# Side-chain changes in an antibody Fv modelled against U-scoloptoxin(16)-Er1a

A surface that mixes charged groups with exposed aromatic and aliphatic side chains poses a chemical problem: a binder must displace water from the nonpolar parts without leaving the neighbouring charges buried and unpaired. The site considered here, on the toxin U-scoloptoxin(16)-Er1a from the centipede Ethmostigmus rubripes, is such a surface. All structures and binding outcomes below are computed predictions, and none comes from an experiment.

Target sequence: AEGVKKAGQHKDAELCLGSDGLGHRLDEFWYNDDMCQRFLCFKDDEGIMYEQIANCPIAIAEGDCTLKPGTKGHYPDCCPAVECPPEDQKKRKFKRKCFLVNILTTLLTKLVKNLKKNQQ

Starting Fv: VH: QVQLQQSGPRLVRPSQTLSLTCAISGDSITSIRYYWSWIRQSPSRGLEWLGRTKRSSSWRNDYAVSVKSRITVNPDTSRNQFTLQLNSVTPEDTALYYCARGDIFNVGIEIWGQGTLVTVSS VL: QSALTQPASVSGSPGQSITISCTGTSSELGPYAIVSWYQQHPDKAPKVLLYERMFRASGVSSRFSGSKSGNTASLTISGLQAEDQADYHCSSMPNTRTVVFGGGTKLTVL

A model of the two together, with the target as the first chain:
């Protein structure tokens, strides 16, 4: 996810004042590896400077997936990632569900046959 | 909805200048968010980035080293378009040329023109 | 002018997973390089699949994923489908003034 806000005014006109309190070159990236963020300063037609912040996307592990921490490094490597089981493992889980339903159906069928036999 | 519409000649003689135009609809060429790019494609070299222009307080151009001595990308704010000029062409410049809009933040090239096949031959 | 190295072709059967590599020098694909992946069907313009080596563009199936290790980026397509038959291109922006594409990979679905 990204955000844009006006940058502070830096004494050097070729630098923008980042939200970290430091001067940065226009149109060059810099990083906060602790927060896993990437920054870019840019300037509009009127000379107003802006800071764009790229944040890791919100990662939500659904189903059989798990949330893994990112690796050490710069954005986006440091972002958390969603890992999901291999596709064949998903197929095995589905087959087990169908197997259990078939067992229950078979047991119910036998029960109904036994009830009919006792009534004749 | 943003669209890029290309125009220009499809046949150019060696040593002449290749000129193509990309008209923008649904967006402004003066947007500070986007790169306005030219990319070509040939069977032998695949996709090849040629250059781009970007609006800031002024126009800033970046060109591929391979064509830097011959290329110019010109924005035209009054017509909301940008052009490619490639000088001193040879048959090796025969390619399918695309204009495209790239995002300065994630740098993805998301909007592409329809492509113009330019043949350089005598 | 160099291009990023991709295999010329790869193939797979429906339902399989395949991986397409994209390799360059440190100046092309080092730790600050921003990588994108594009899909191109015949007679069509390229379509962006992944931004920033790993983030899917809007509407792109979760079957497409990306990663990078050292100077090699990878696009993985799981659950291969007939519609995935196309050319695939990587690109890198190693700095804010340069873009380099790979040579492209033709994927055939058998």
């Amino acid at each position: 996810a990204e955000g844009v806000k006006k940058a502070g005014q830096h004494k050097d006109a070729e630098l923008c004042l980042g939200s970290d309190g430091l001067g940065h070159r226009l149109d060059e990236f810099w990083y906060n590896d602790d927060m896993c963020q990437r920054f870019l300063c840019f300037k509009d037609d009127e000379g107003i400077m802006y800071e764009q912040i790229a944040n890791c996307p919100i990662a939500i592990a659904e189903g059989d997936c798990t949330l893994k921490p990112g690796t050490k490094g710069h954005y986006p490597d440091c972002c958390p990632a969603v890992e999901c089981p291999p596709e064949d493992q998903k197929k095995r889980k589905f087959k087990r569900k169908c197997f259990l339903v078939n067992i229950l159906t078979t047991l119910l069928t036998k029960l109904v046959k036994n009830l009919k036999k006792n009534q004749q | 909805q943003v669209q890029l519409q290309q125009s220009g000649p499809r046949l150019v003689r060696p040593s002449q200048t290749l000129s193509l135009t990309c008209a923008i609809s649904g967006d402004s060429i003066t947007s500070i968010r986007y790169y306005w790019s030219w990319i070509r494609q040939s069977p032998s070299r695949g996709l090849e980035w040629l250059g781009r222009t970007k609006r800031s307080s002024s126009w800033r151009n970046d060109y591929a080293v391979s064509v830097k001595s011959r290329i110019t990308v010109n924005p035209d704010t009054s017509r909301n378009q940008f052009t490619l000029q490639l000088n001193s062409v040879t048959p090796e410049d025969t390619a399918l040329y695309y204009c495209a809009r790239g995002d300065i933040f994630n740098v993805g090239i998301e909007i592409w023109g329809q492509g113009t096949l330019v043949t350089v031959s005598s | 002018q160099s291009a990023l190295t991709q295999p010329a072709s790869v193939s797979g059967s429906p339902g399989q997973s395949i991986t397409i590599s994209c390799t360059g020098t440190s100046s092309e694909l080092g730790p600050y390089a921003i990588v994108s992946w594009y899909q191109q069907h015949p007679d069509k313009a390229p379509k962006v699949l992944l931004y920033e080596r790993m983030f899917r563009a809007s509407g792109v199936s979760s079957r497409f994923s990306g990663s990078k290790s050292g100077n090699t980026a990878s696009l993985t397509i799981s659950g291969l489908q007939a519609e995935d038959q196309a050319d695939y291109h990587c690109s890198s922006m190693p700095n804010t003034r340069t873009v380099v594409f790979g040579g492209g990979t033709k994927l055939t679905v058998l």

Residues are numbered sequentially along each chain, not by an antibody scheme. Each round alters the best design so far, called the parent, and is judged against it.

## Round 1: heavy-chain V107M

Heavy-chain Val107, in CDR-H3, has no lasting contact with the target. Replacing it with methionine is predicted to be helpful, and the change is kept. Met107 rests against target Phe29, suggesting that the longer, flexible side chain reaches a ring that valine cannot. Light-chain Met93 gives up its own contact with that ring, while light-chain Glu52 gains a hydrogen bond to target Tyr75.

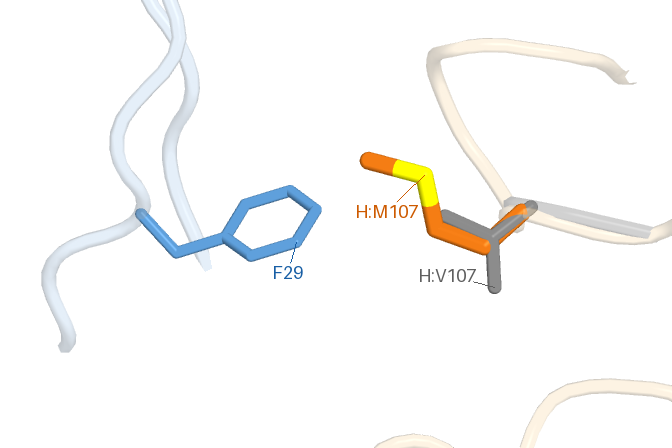
Heavy-chain V107M beside target Phe29, with the old side chain in gray (overlaid on the new pose), the new in orange and the target in blue. Dashes in these pictures mark polar contacts in a single prediction; the text goes by what most predictions agree on, which may be fewer bonds.

## Round 2: heavy-chain R60K and light-chain Y32D

Heavy-chain Arg60, in CDR-H2, forms a salt bridge with target Asp27. Light-chain Tyr32, in CDR-L1, lies against target Tyr31 and His74, hydrogen-bonding to the latter. Together the changes are predicted to be harmful, so the parent stands. In a shifted pose, Lys60 has no stable partner and Asp32 only grazes the two rings. Either loss could account for the result.

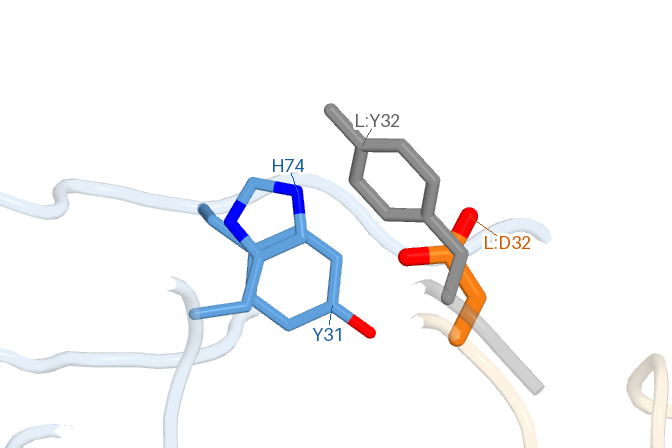
Light-chain Y32D with target Tyr31 and His74.

## Round 3: heavy-chain I32T and light-chain Y32D

The same light-chain tyrosine is replaced, now alongside heavy-chain Ile32, a CDR-H1 residue touching target Phe42 and Asp44. This pair is predicted to be harmless but brings no gain and is not kept. The Fv sits differently: Thr32 brushes target Val4, while Asp32 meets target Phe29 and hydrogen-bonds to target Tyr31. The new contacts may offset those surrendered.

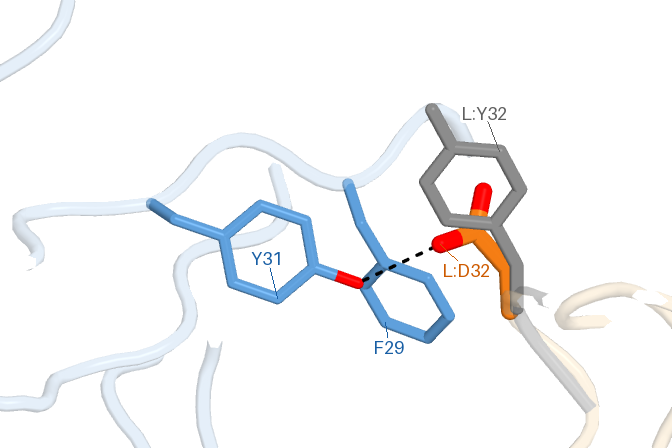
Light-chain Y32D with target Phe29 and Tyr31, the old binder overlaid on the new pose.

## Round 4: heavy-chain R60Y and I104L

In the parent, heavy-chain Arg60 pairs with target Asp27, and Ile104 of CDR-H3 covers target Leu40 and Phe42. The changes are predicted to be harmful and are dropped. The pose moves, Tyr60 finds no regular partner, and Leu104 retains only Leu40. The missing charge may matter, as may leucine's different branching, which seems to fit this nonpolar patch less well.

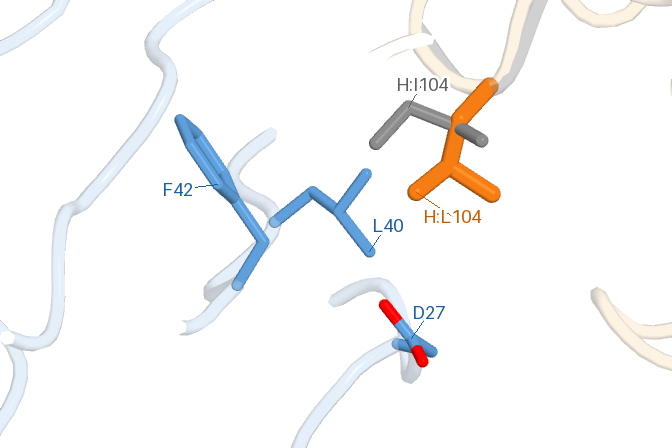
Heavy-chain I104L with target Asp27, Leu40 and Phe42.

## Round 5: light-chain P31R and Y32D

Light-chain Pro31 only skims target His74, while its neighbour Tyr32 engages both that histidine and target Tyr31. Changing both is predicted to be helpful, giving a new parent. As the pose adjusts, Arg31 forms a salt bridge with target Asp33 and lies against His74, to which both new residues hydrogen-bond. Because Y32D brings no gain in its earlier pairings, the long, positively charged arginine is the likelier source of the benefit, although this round does not separate them.

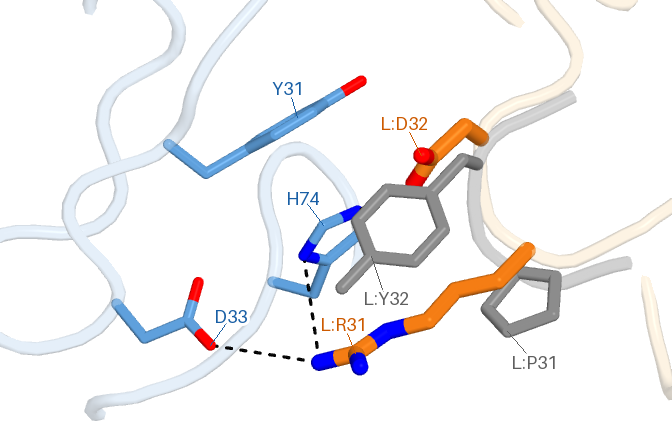
Light-chain P31R and Y32D with target Tyr31, Asp33 and His74.

## Round 6: heavy-chain R33N

Heavy-chain Arg33, in CDR-H1, makes only glancing contact with target Glu2. Asparagine here is predicted to be probably harmful and is not adopted. Asn33 has no persistent contact, heavy-chain Lys54 loses its salt bridge to target Asp27, and light-chain Glu52 comes close to the like-charged Glu2. The arginine may help balance charge near this acidic residue.

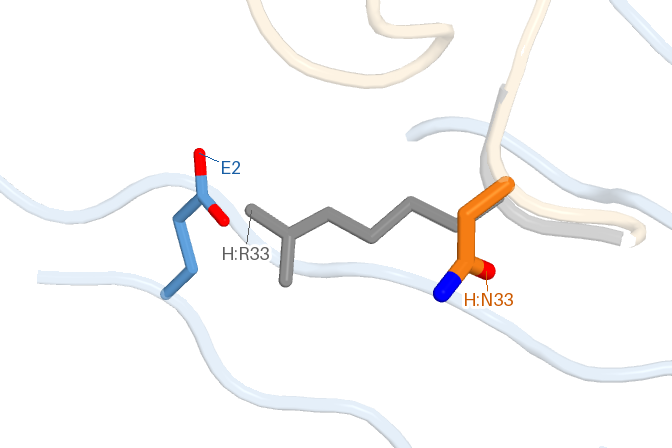
Heavy-chain R33N with target Glu2.

## Round 7: heavy-chain M107W and light-chain R31K

Heavy-chain Met107 touches target Phe29, and light-chain Arg31 spans target Asp33 and His74. The combination is predicted to be harmful, leaving the parent in place. Trp107 reaches target Leu40 as well as Phe29, but the pose shifts and heavy-chain Phe105 loses its contacts with target Arg38 and Phe42. Lys31 keeps the charge but not the salt bridge. Tryptophan's bulk, the absent guanidinium group or both could be responsible.

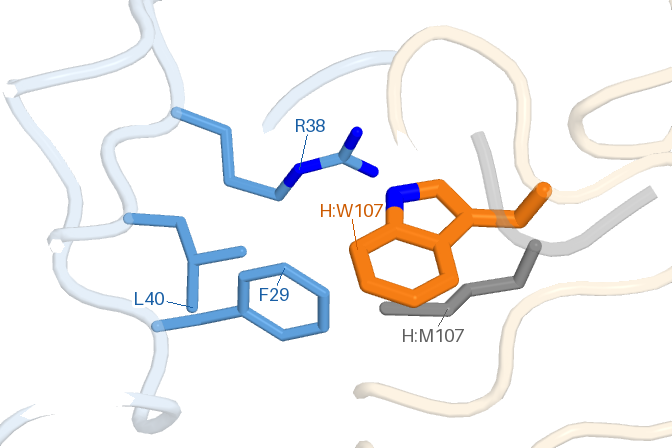
Heavy-chain M107W with target Phe29, Arg38 and Leu40.

## Round 8: light-chain R31N

Here light-chain Arg31, the partner of target Asp33 and His74, is changed alone. The change is predicted to be very harmful and is discarded. Asn31 holds neither partner, presumably because it is short and neutral. Some heavy-chain contacts also lapse, so the arginine may help to steady the wider interface.

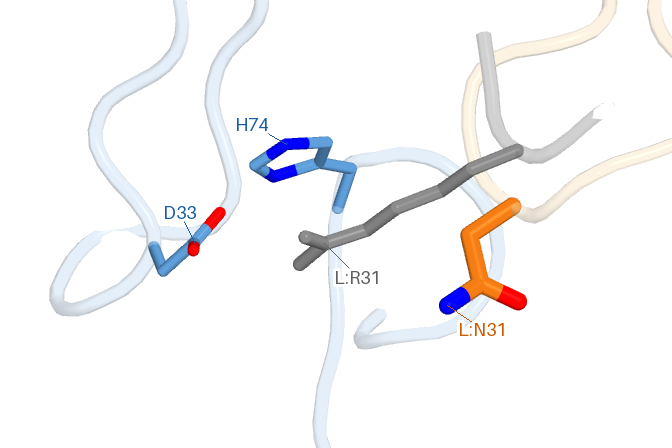
Light-chain R31N with target Asp33 and His74.

## Round 9: heavy-chain S57K and light-chain E52Q

Heavy-chain Ser57, in CDR-H2, lightly brushes target Lys43, Asp44, Asp45 and Gly47. Light-chain Glu52, in CDR-L2, forms a salt bridge with target Arg38 and both touches and hydrogen-bonds to target Tyr75. The pair is predicted to be severely harmful and is rejected. No reliable pose emerges from which to read contacts. Neutralising the partner of Arg38 is a plausible cause, but the lysine could also contribute.

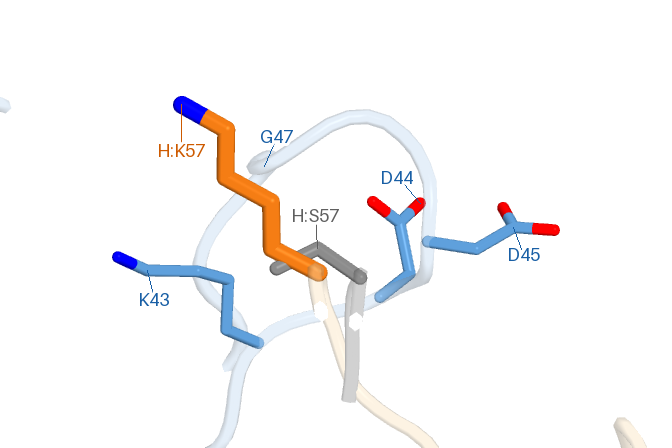
Heavy-chain S57K with target Lys43, Asp44, Asp45 and Gly47.

## Round 10: heavy-chain K54R and light-chain R53N

Heavy-chain Lys54, in CDR-H2, pairs with target Asp27, while light-chain Arg53, in CDR-L2, lies on target Pro76 and pairs with target Asp77. These changes are predicted to be helpful, and both carry forward. Arg54 maintains its salt bridge, and Asn53 stays on Pro76 while exchanging the ion pair for a hydrogen bond to Asp77. Heavy-chain Ser57 also settles against target Lys43. Such similar contacts do not clearly explain the gain.

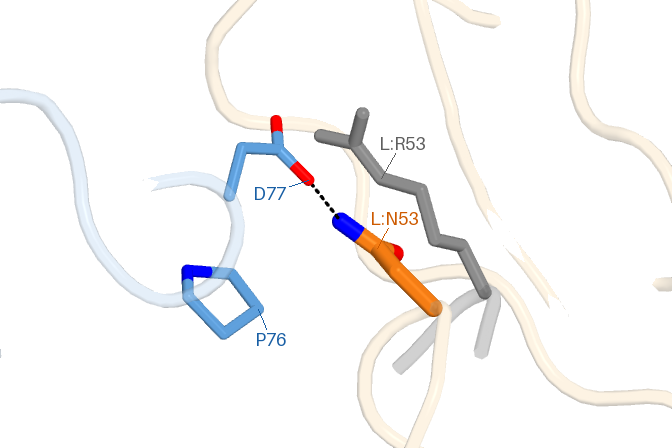
Light-chain R53N with target Pro76 and Asp77.

## Round 11: heavy-chain S31T, I32T and R60K

Among these heavy-chain residues, Ser31 has no stable contact, Ile32 touches target Phe42 and Asp44, and Arg60 pairs with target Asp27. The set is predicted to be slightly helpful and enters the parent. Thr31 remains free, Thr32 keeps isoleucine's contacts, and Lys60 loses the salt bridge. Heavy-chain Ser57 trades its contact with target Lys43 for a backbone-to-backbone hydrogen bond with Asp44. That bond may compensate, particularly as heavy-chain Arg54 still serves Asp27, but no single change can be credited.

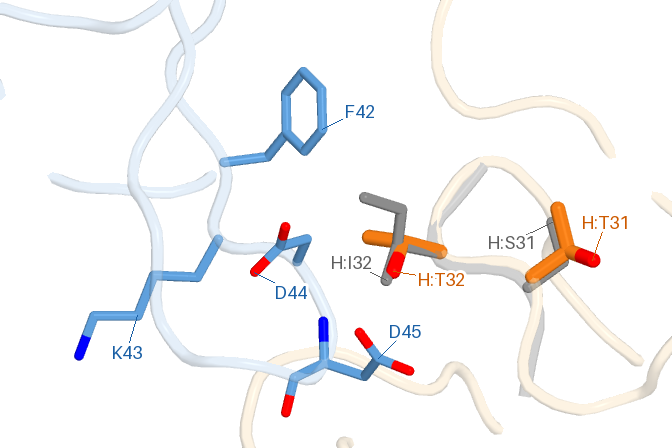
Heavy-chain S31T and I32T with target Phe42, Lys43, Asp44 and Asp45.

## Round 12: light-chain D32W and E52L

Light-chain Asp32 hydrogen-bonds to target His74, and light-chain Glu52 engages target Arg38 and Tyr75. Exchanging both acids for hydrophobic residues is predicted to be strongly harmful, and the parent is retained. The modelled pose is too uncertain to interpret. As in round 9, the carboxylate facing Arg38 is gone, which suggests a shared cause without excluding an effect of the bulky tryptophan.

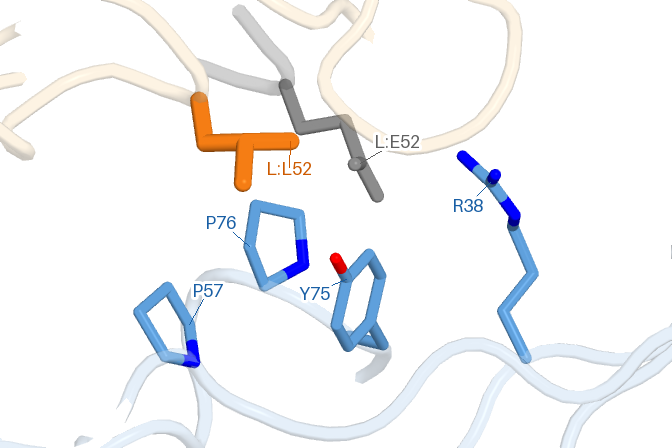
Light-chain E52L with target Arg38, Pro57, Tyr75 and Pro76.

## Round 13: heavy-chain E110D

Heavy-chain Glu110, in CDR-H3, makes no sustained contact with the target. Shortening it is predicted to be harmless, with no advantage over the parent, which stays. Asp110 likewise has no partner, and preserving the charge at such a position probably disturbs little.

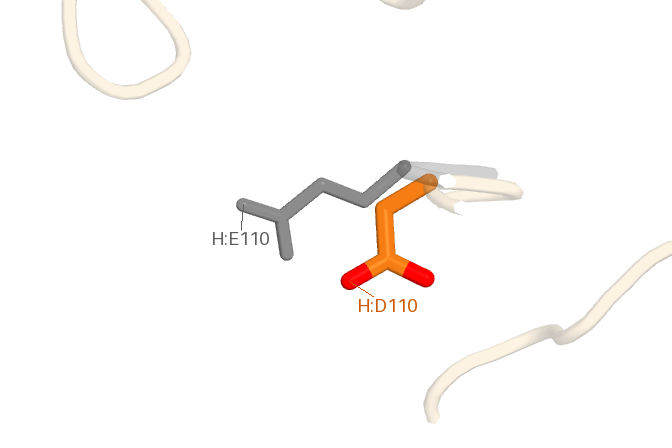
Heavy-chain E110D, with no target residue near enough to draw.

## Round 14: heavy-chain T32I with light-chain R31P and M54R

Heavy-chain Thr32, against target Phe42 and Asp44, and light-chain Arg31, against target Asp33 and His74, revert to their starting residues. Light-chain Met54, resting on target Pro76, becomes arginine. The whole is predicted to be harmful and is set aside. Ile32 keeps its neighbours, and the new arginine hydrogen-bonds to the target backbone at Pro76, Cys79 and Pro80. However, Pro31 scarcely reaches His74, and heavy-chain Ile104 leaves target Leu40 and Phe42. Given round 8, losing Arg31 probably outweighs the added bonds.

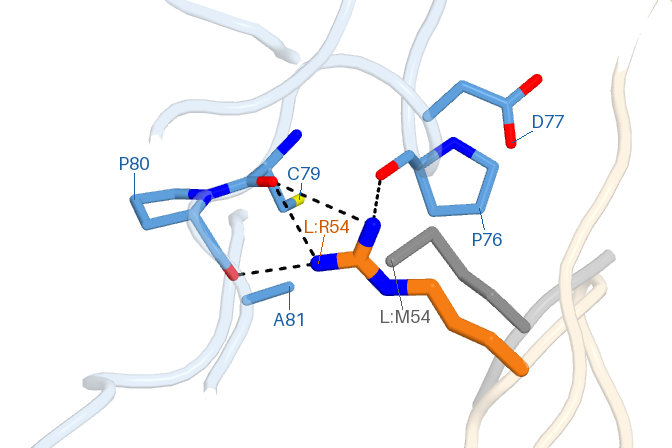
Light-chain M54R with target Pro76, Asp77, Cys79, Pro80 and Ala81.

## Round 15: heavy-chain S57K and light-chain F55W

Heavy-chain Ser57 bonds through its backbone to target Asp44, and light-chain Phe55, in CDR-L2, covers target Pro57, Pro76 and Cys79. The predicted effect is neutral, so the parent is unchanged. Lys57 preserves the backbone bond and touches target Gly47, while Trp55 keeps the ring's contacts and adds a hydrogen bond to target Tyr75. Tolerance of lysine here, albeit in a later parent, points toward E52Q as the main liability in round 9.

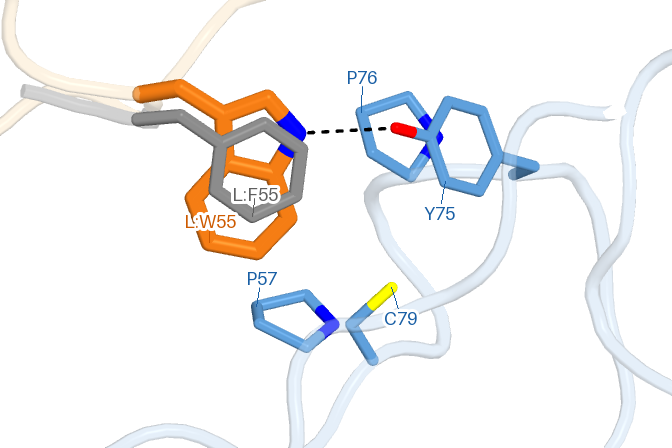
Light-chain F55W with target Pro57, Tyr75, Pro76 and Cys79.

## Round 16: heavy-chain F105Y and light-chain E52D

Heavy-chain Phe105, in CDR-H3, sits against target Val4, Phe42 and Gln52, with a backbone hydrogen bond to target Arg38. Light-chain Glu52 links that arginine and target Tyr75. These conservative changes are predicted to be harmless, though they do not displace the parent. Tyr105 retains the contacts and adds target Ala1. Asp52 loses Tyr75 but keeps the salt bridge, suggesting that charge matters more than length here.

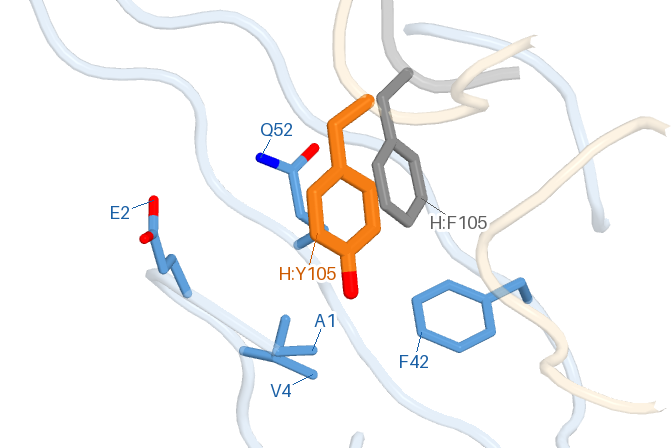
Heavy-chain F105Y with target Ala1, Glu2, Val4, Phe42 and Gln52.

## Round 17: light-chain L29M

Light-chain Leu29, in CDR-L1, has no regular target contact. Methionine is predicted to make little difference and is not carried forward. It too stays clear of the target, and one nonpolar residue probably substitutes adequately for another.

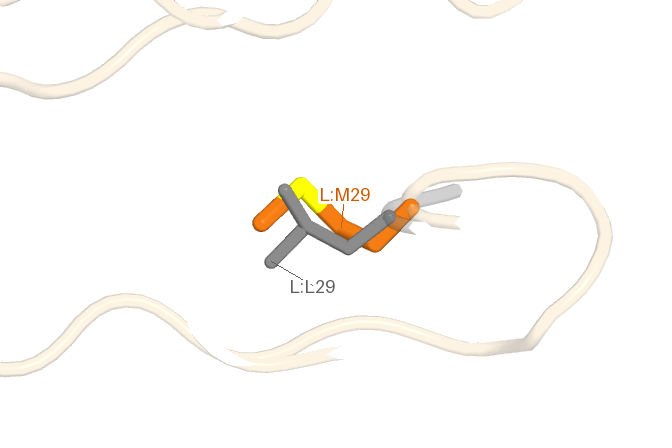
Light-chain L29M, with no target residue close enough to show.

## The resulting design

The best design comes from round 11 and is predicted to bind far better than the starting Fv. It carries heavy-chain S31T, I32T, K54R, R60K and V107M, with light-chain P31R, Y32D and R53N, and its interface is modelled with confidence.

Final Fv: VH: QVQLQQSGPRLVRPSQTLSLTCAISGDSITTTRYYWSWIRQSPSRGLEWLGRTRRSSSWKNDYAVSVKSRITVNPDTSRNQFTLQLNSVTPEDTALYYCARGDIFNMGIEIWGQGTLVTVSS VL: QSALTQPASVSGSPGQSITISCTGTSSELGRDAIVSWYQQHPDKAPKVLLYENMFRASGVSSRFSGSKSGNTASLTISGLQAEDQADYHCSSMPNTRTVVFGGGTKLTVL

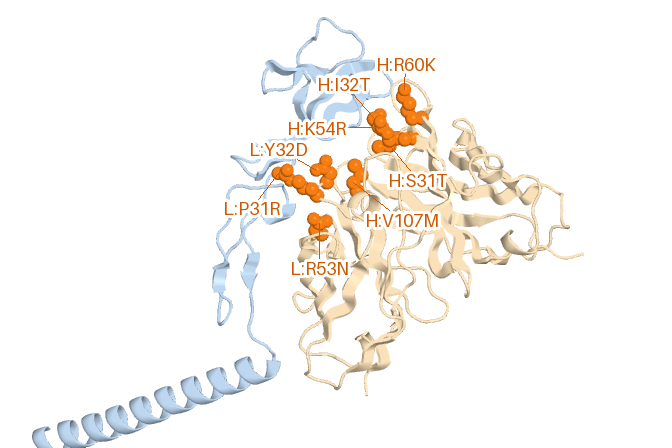
The final complex, with the target in pale blue, the binder in pale orange and side chains that differ from the start as orange spheres.

## What this target wants from a binder

The predictions favor complementary charges on the light chain. The clearest case is arginine at light-chain position 31, reaching target Asp33 and His74, since every variant that replaces it fares worse. An acid at light-chain position 52, glutamate or aspartate, appears to be needed opposite target Arg38, although that inference rests on paired changes. On the heavy chain, a basic residue at position 54 pairs with target Asp27, and with arginine there, the salt bridge from position 60 seems dispensable.

The favored nonpolar contacts come largely from CDR-H3: heavy-chain Met107 on target Phe29, heavy-chain Ile104 on target Leu40 and Phe42, and phenylalanine or tyrosine at heavy-chain position 105 against target Val4 and Phe42. An aromatic ring at light-chain position 55 covers target Pro57 and Pro76, while small polar residues at light-chain positions 32 and 53 suffice for hydrogen bonds to target His74 and Asp77, respectively.

The predictions argue against replacing light-chain Arg31, even with lysine, and against neutralising light-chain position 52. More tentatively, they disfavor leucine at heavy-chain position 104 and tryptophan at 107, each seen only in combination. Extra hydrogen bonds elsewhere do not reliably improve predicted binding, least of all when an established charge pair is lost.